# Mutating an antibody Fv against a DUF721 protein

The target is a DUF721 domain-containing protein from Candidatus Moranbacteria, possibly a single domain of it. The site spans helices and neighbouring loops, mixing charged side chains with hydrophobic ones.

Target sequence: MKSLRDLLNKKNVGKAAEADAKTIESVFFDVLGKELKNVERSDVREVKVKDKKILVRTIHPAVASEIWRKREKIKNKINEELGKETVEVIKAK

Starting antibody Fv: VH: EVQLQQSGAELVKPGASVKLSCTSSGFTFTLSYSQWVKQRPEEGLEWIGRINTGSGNTKYDPKFQGKATITVDTSSNTAYLQLNSLTSEDTALYYCTRLLLSGGIQAEYWGQGTLVTVSA VL: DIQMTQSPASLSASVGETVTITCRASGNIFNSLSWFQQKQGKSPQLLVYSASNLADGVPSRFSGSGSGTQYSLKINSLQPEDFGTYYCQHNTIDESTFGGGTKLEIK

Predicted structure:
């Protein structure tokens, strides 16, 4: 007879734990600070994380353009740390 | 309740290696970093490095490259710190920590410390 | 590499006083800074995370502030149990660095 613990372990074997939105946001800021030396924390007004998408609202289109330019590198680093396909799209405005 | 239990004190000779363990309990399957911190007598805290328990990726402070190796056994929720080529400078208290990658990375747990004494 | 400069290295104050401990980072750390208290013979305990958020169970007389490269821990109305050593820590996905520590002695 299988125990409840065994059933729960079996249920989780094929699926990695998923990062929550707050954690994705935290890692996003860590990556941003390392990849974009000329962008400061105060240049980012808001970060929304939903459905594997990150929407960044900035103080100026030039900041948004810099984030957009690096979006794939930022996305890849987040997914490396938090698991494949944690983030699919990054948009900046 | 999350708990970190570290292996017992070690008395070792110069030139030897030692492997310390840190077993965690009381958590579900979550992403985390397992980290190690050194504190020599009457000195501050030094970050040694970390392993991402999901990916297996490691990062080390440059001072510990070649000195320390961090590994994890996910089936037993145990992290390990191996220290090579021990000298008197390695005599210290070694803490393990677990930083949960959840809720904005706010949950950090510390073990009780393992004393390593390197003496001829 | 980010370096953390913590000051002062030691501090004496009386019960009831207010003290401030500072950490300066060599570069912008995006508020990824924690404060710890370590009492003699014990493991460090988290006080503040993400620069300004109090950890669970920490008395409200503790507060963290700062941004960019400069961060502070303030302790209002010191109590006898606040004696110990305080550390700041910059902690990100790629690196972690502790400040040198501040030994707080209560007169």
């Amino acid at each position: 007879m299988k125990s409840l613990r065994d059933l729960l372990n079996k249920k989780n074997v094929g699926k990695a734990a998923e990062a929550d939105a707050k954690t994705i946001e935290s890692v996003f800021f860590d990556v941003l600070g390392k990849e974009l030396k000329n962008v400061e924390r105060s240049d980012v007004r808001e970060v929304k994380v939903k459905d594997k998408k990150i929407l960044v609202r900035t103080i100026h289109p030039a900041v948004a353009s810099e984030i957009w330019r690096k979006r794939e590198k930022i996305k890849n680093k987040i997914n490396e740390e938090l698991g494949k396909e944690t983030v699919e799209v990054i948009k900046a405005k | 309740e999350v708990q970190l239990q570290q292996s017992g004190a070690e008395l070792v000779k110069p030139g030897a290696s030692v492997k310390l363990s840190c077993t965690s309990s009381g958590f579900t399957f979550t992403l985390s970093y397992s980290q190690w911190v050194k504190q020599r007598p009457e000195e501050g805290l030094e970050w040694i490095g970390r392993i991402n328990t999901g990916s297996g990726n490691t990062k080390y402070d440059p001072k510990f490259q070649g000195k320390a190796t961090i590994t994890v056994d996910t089936s037993s929720n145990t992290a390990y710190l191996q220290l090579n080529s021990l000298t008197s400078e390695d005599t210290a208290l070694y803490y393990c920590t677990r930083l949960l990658l959840s809720g904005g990375i706010q949950a950090e747990y510390w073990g009780q410390g393992t004393l390593v004494t390197v003496s001829a | 590499d980010i370096q953390m400069t913590q000051s002062p290295a030691s501090l004496s104050a009386s019960v009831g006083e207010t003290v401030t401990i500072t950490c300066r980072a060599s570069g912008n750390i995006f508020n990824s800074l924690s404060w710890f208290q370590q009492k003699q013979g014990k493991s460090p305990q988290l006080l503040v995370y993400s620069a300004s958020n109090l950890a669970d169970g920490v008395p409200s007389r503790f507060s963290g502030s700062g941004s960019g490269t400069q961060y502070s821990l303030k302790i209002n109305s010191l109590q006898p149990e606040d004696f110990g050593t305080y550390y700041c820590q910059h902690n990100t996905i790629d690196e972690s660095t502790f400040g040198g520590g501040t030994k707080l002695e209560i007169k």

Binder residues are marked HC (heavy chain) or LC (light chain), and unmarked residues are the target's. Numbering is sequential along each chain. All structures and binding changes here are computed, and none is confirmed by measurement.

## LC S32R

Q: Does LC S32R improve predicted binding over the starting design?

A: Yes, predicted binding improves. In CDR-L1, serine hydrogen-bonds to D30, whereas arginine packs against it and forms a salt bridge. That charge pairing probably outweighs the loss of the bridge between LC E95 and K34. This candidate becomes the current lead.

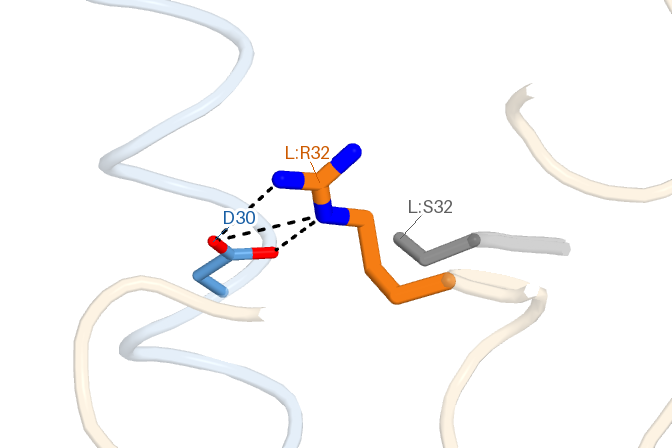
LC S32R beside D30, with the old side chain gray, the new one orange and target residues blue. In every panel, a dashed line is a polar contact in that particular model; the text follows the consensus of the predictions, so the two can differ.

## HC G104R

Q: What happens to binding with HC G104R?

A: It is predicted to get much weaker. The backbone of this CDR-H3 glycine hydrogen-bonds to T23 and S26. With arginine, no reliable pose emerges, perhaps because a side chain cannot fit so close to the helix.

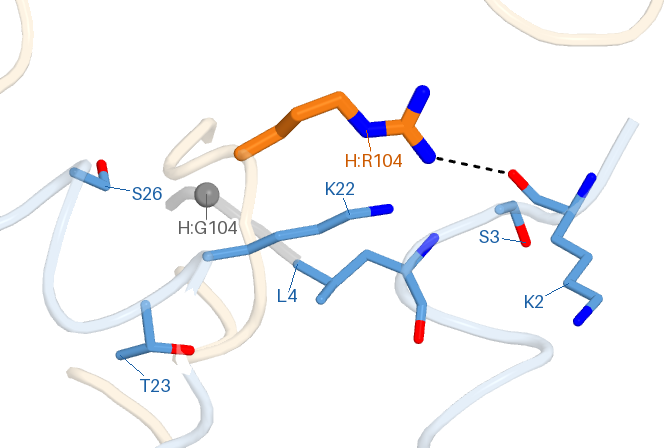
HC G104R with L4, K22, T23 and S26.

## HC G103K

Q: How does HC G103K fare against the current lead?

A: It fares far worse in the prediction. Glycine's backbone hydrogen-bonds to D20 and T23, while lysine only grazes D20 despite their opposite charges. HC S102 and HC I105 also lose T23, suggesting that the side chain disturbs the whole loop.

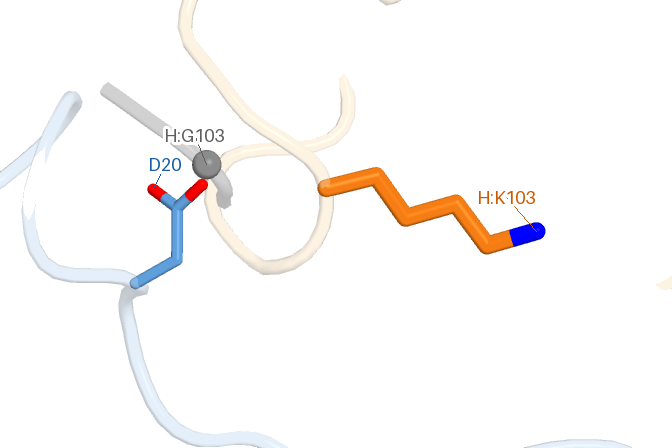
HC G103K near D20, with the old binder laid onto the new pose.

## HC Y33D

Q: Does HC Y33D bind better than the current lead?

A: No, predicted binding declines sharply. The CDR-H1 tyrosine hydrogen-bonds to E81, and the aspartate candidate has no dependable pose. Aspartate is probably too short for that bond and would bring negative charge toward a glutamate.

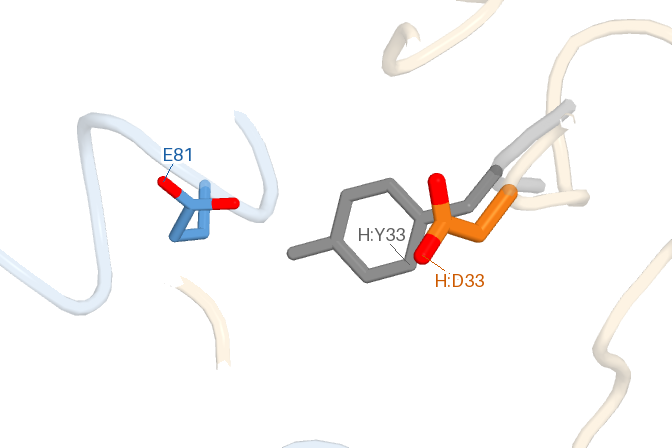
HC Y33D near E81, with the candidate laid onto the earlier design's pose.

## LC F30W

Q: What does LC F30W do to binding?

A: It improves in the model. Phenylalanine in CDR-L1 lies against F29, L32, G33, V39, E40 and R41. Tryptophan keeps all of these, reaches V44 and hydrogen-bonds to the V39 backbone. Its larger ring, with an NH donor, appears to suit this patch better. The current lead now carries LC S32R + LC F30W.

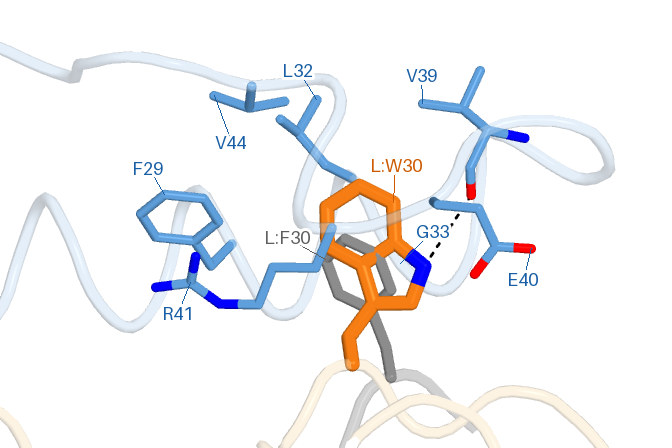
LC F30W among F29, L32, G33, V39, E40, R41 and V44.

## HC N52R

Q: How does HC N52R compare with the current lead?

A: It is predicted to fare much worse. Like the CDR-H2 asparagine, arginine hydrogen-bonds to the E81 backbone. However, the pose shifts: HC S102 and HC G103 lose their backbone bonds to the target, while HC L101 gains some. Accommodating the longer side chain may displace CDR-H3.

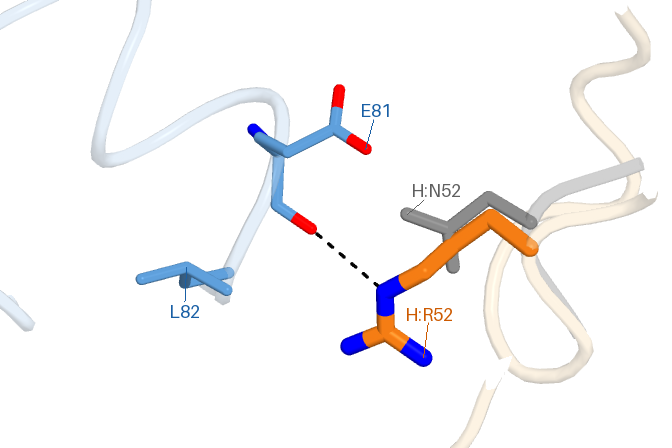
HC N52R beside E81 and L82.

## HC N52E

Q: Does HC N52E improve on the current lead?

A: No, computed binding falls steeply, and the pose is uncertain. Unlike asparagine, glutamate cannot donate a hydrogen bond to the E81 backbone, and E80 and E81 may repel it. With both charges disfavored, a compact neutral donor seems the best fit.

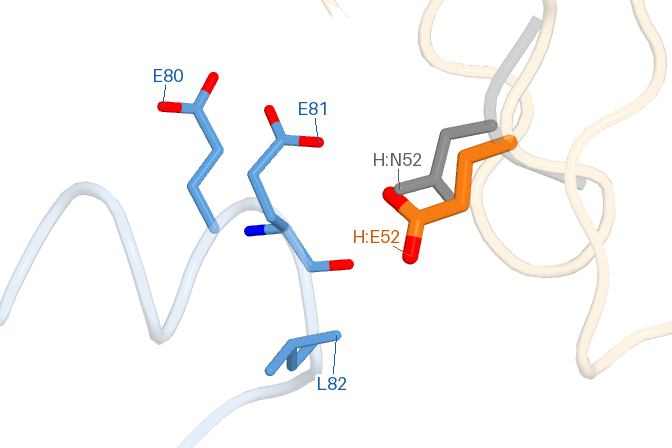
HC N52E near E80, E81 and L82, with the candidate laid onto the earlier design's pose.

## HC G104Y

Q: What happens to binding if we go with HC G104Y?

A: It gets much weaker in the prediction. Tyrosine keeps glycine's backbone bond to S26 and adds a hydrogen bond to R41, but loses T23. The pose shifts, and HC G103 trades D20 and T23 for S26. The ring apparently pushes the loop out of place.

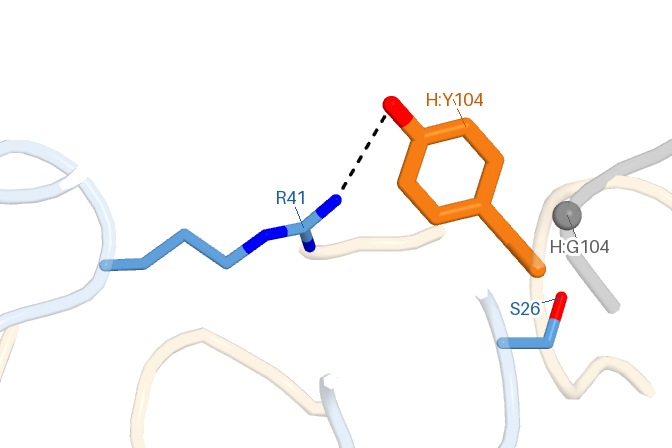
HC G104Y with S26 and R41, the old binder laid onto the new pose.

## HC Y33R

Q: How does HC Y33R fare against the target?

A: It is predicted to fare worse than the current lead. Arginine replaces tyrosine's hydrogen bond with a salt bridge to E81 and a bond to its backbone. Yet the pose shifts, LC W30 loses V44 and its V39 hydrogen bond, and LC D94 approaches the like-charged E81. These costs seem to exceed the local gain.

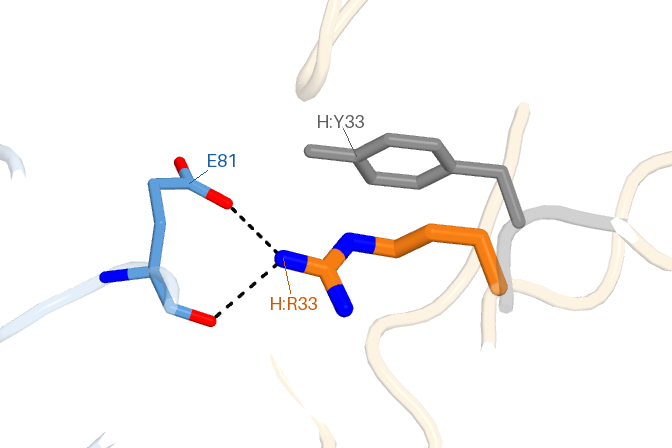
HC Y33R beside E81.

## LC W30L

Q: Is binding better with LC W30L than with the current lead?

A: No, predicted binding drops heavily. Leucine still touches G33, E40 and R41, but gives up tryptophan's contacts with F29, L32, V39 and V44, including the hydrogen bond. The order of tryptophan, phenylalanine, then leucine suggests that this patch rewards a broad aromatic surface.

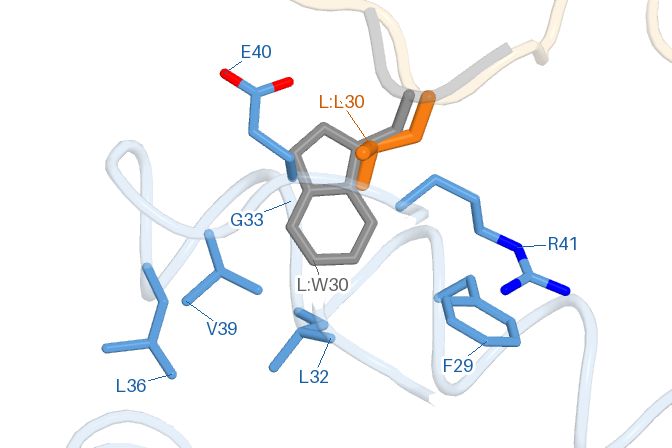
LC W30L among F29, L32, G33, L36, V39, E40 and R41.

## HC S102A

Q: What becomes of binding with HC S102A?

A: Predicted binding is roughly unchanged. This CDR-H3 position hydrogen-bonds to T23 through its backbone, which alanine does too, so the serine hydroxyl appears dispensable. The current lead keeps serine.

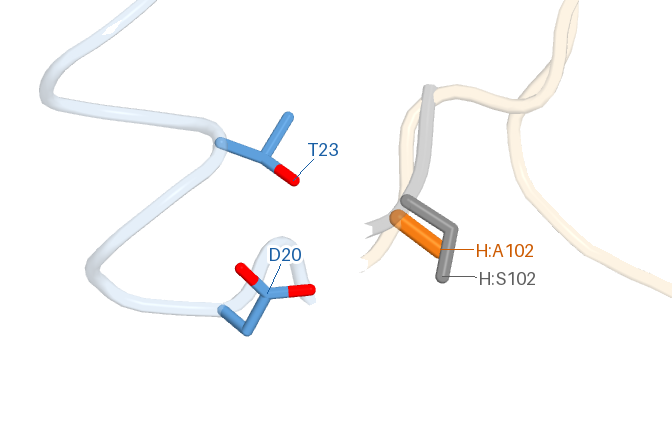
HC S102A near D20 and T23.

## LC T92Y

Q: How does LC T92Y fare beside the current lead?

A: It fares far worse in the model. The CDR-L3 threonine packs against D30, whereas tyrosine only brushes D30, G33 and K34. HC R50 gains a salt bridge to E81, but LC W30 loses V44 and its V39 hydrogen bond, and LC I93 loses V27. The ring probably crowds the light chain's fit.

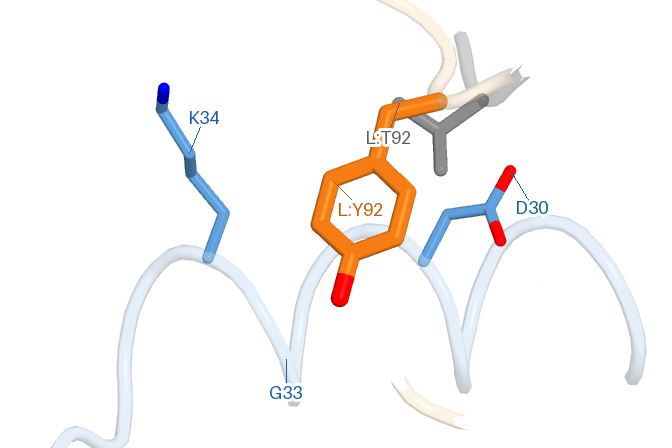
LC T92Y near D30, G33 and K34.

## HC G104H

Q: Does HC G104H improve binding over the current lead?

A: No, predicted binding declines greatly. Histidine loses glycine's backbone bonds to T23 and S26 and makes only faint contact with K22. As with arginine and tyrosine, lack of room is the likely cause.

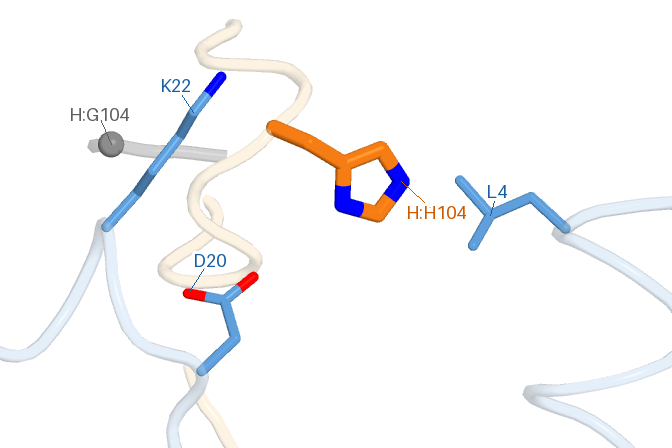
HC G104H with L4, D20 and K22, the old binder laid onto the new pose.

## HC I105K

Q: What happens to binding with HC I105K?

A: It is expected to weaken greatly. Isoleucine in CDR-H3 rests on T23 and S26, while lysine finds no lasting contact. The pose shifts, and HC S102 and HC G103 lose their bonds to T23, although LC E95 regains K34. The branched hydrophobic side chain may brace the loop against the helix.

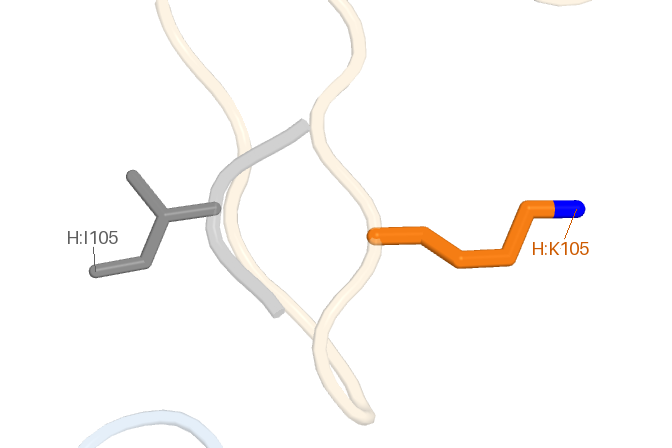
HC I105K, with the old binder laid onto the new pose and no target residue close enough to draw.

## LC R32A

Q: How does LC R32A fare against the current lead?

A: It is predicted to fare much worse. Arginine's packing and salt bridge give way to a marginal contact with D30, and LC N31 loses R41. Alanine offers neither arginine's charge nor serine's hydroxyl, which supports the value of a polar partner for D30.

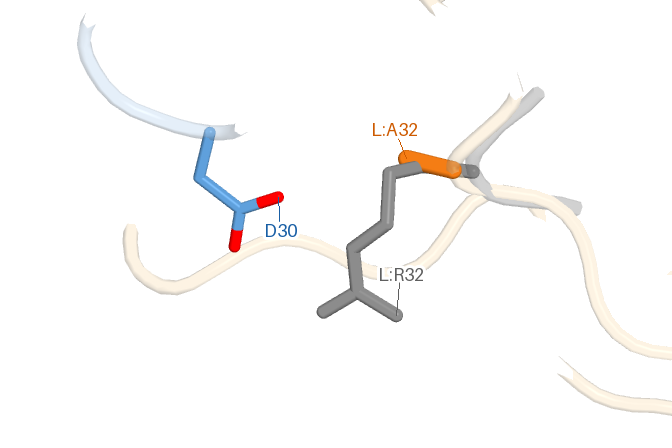
LC R32A beside D30.

## What the predictions favor

The best design carries LC S32R + LC F30W. It is predicted to bind far better than the start, and its modelled interface is confident.

Final Fv: VH: EVQLQQSGAELVKPGASVKLSCTSSGFTFTLSYSQWVKQRPEEGLEWIGRINTGSGNTKYDPKFQGKATITVDTSSNTAYLQLNSLTSEDTALYYCTRLLLSGGIQAEYWGQGTLVTVSA VL: DIQMTQSPASLSASVGETVTITCRASGNIWNRLSWFQQKQGKSPQLLVYSASNLADGVPSRFSGSGSGTQYSLKINSLQPEDFGTYYCQHNTIDESTFGGGTKLEIK

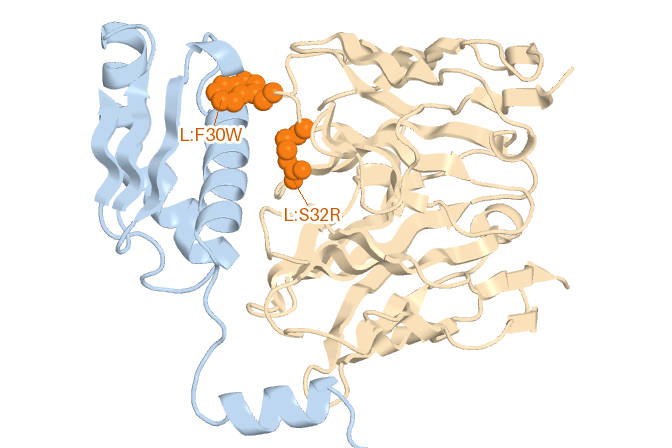
The final complex, with the target pale blue, the binder pale orange and the side chains that differ from the start as orange spheres.

On the light chain, the predictions favor a large aromatic hydrogen-bond donor at LC 30, covering the patch from F29 to V44, and a long positive side chain at LC 32 to pair with D30. Compact threonine is preferred to tyrosine at LC 92. LC I93 and LC D94 add packing and a salt bridge to K77, respectively, though neither is tested by mutation.

On the heavy chain, they favor glycines at HC 103 and HC 104, whose backbones bond to D20, T23 and S26, with hydrophobic isoleucine at HC 105. HC 102 accepts serine or alanine. E81 is best met by neutral hydrogen-bond partners, tyrosine at HC 33 and asparagine at HC 52.

The changes to avoid are bulk on the CDR-H3 glycines, charge at HC 33, HC 52 or HC 105, and smaller side chains at LC 30 or LC 32. In these predictions, a new bond tends to pay off only when the surrounding fit survives.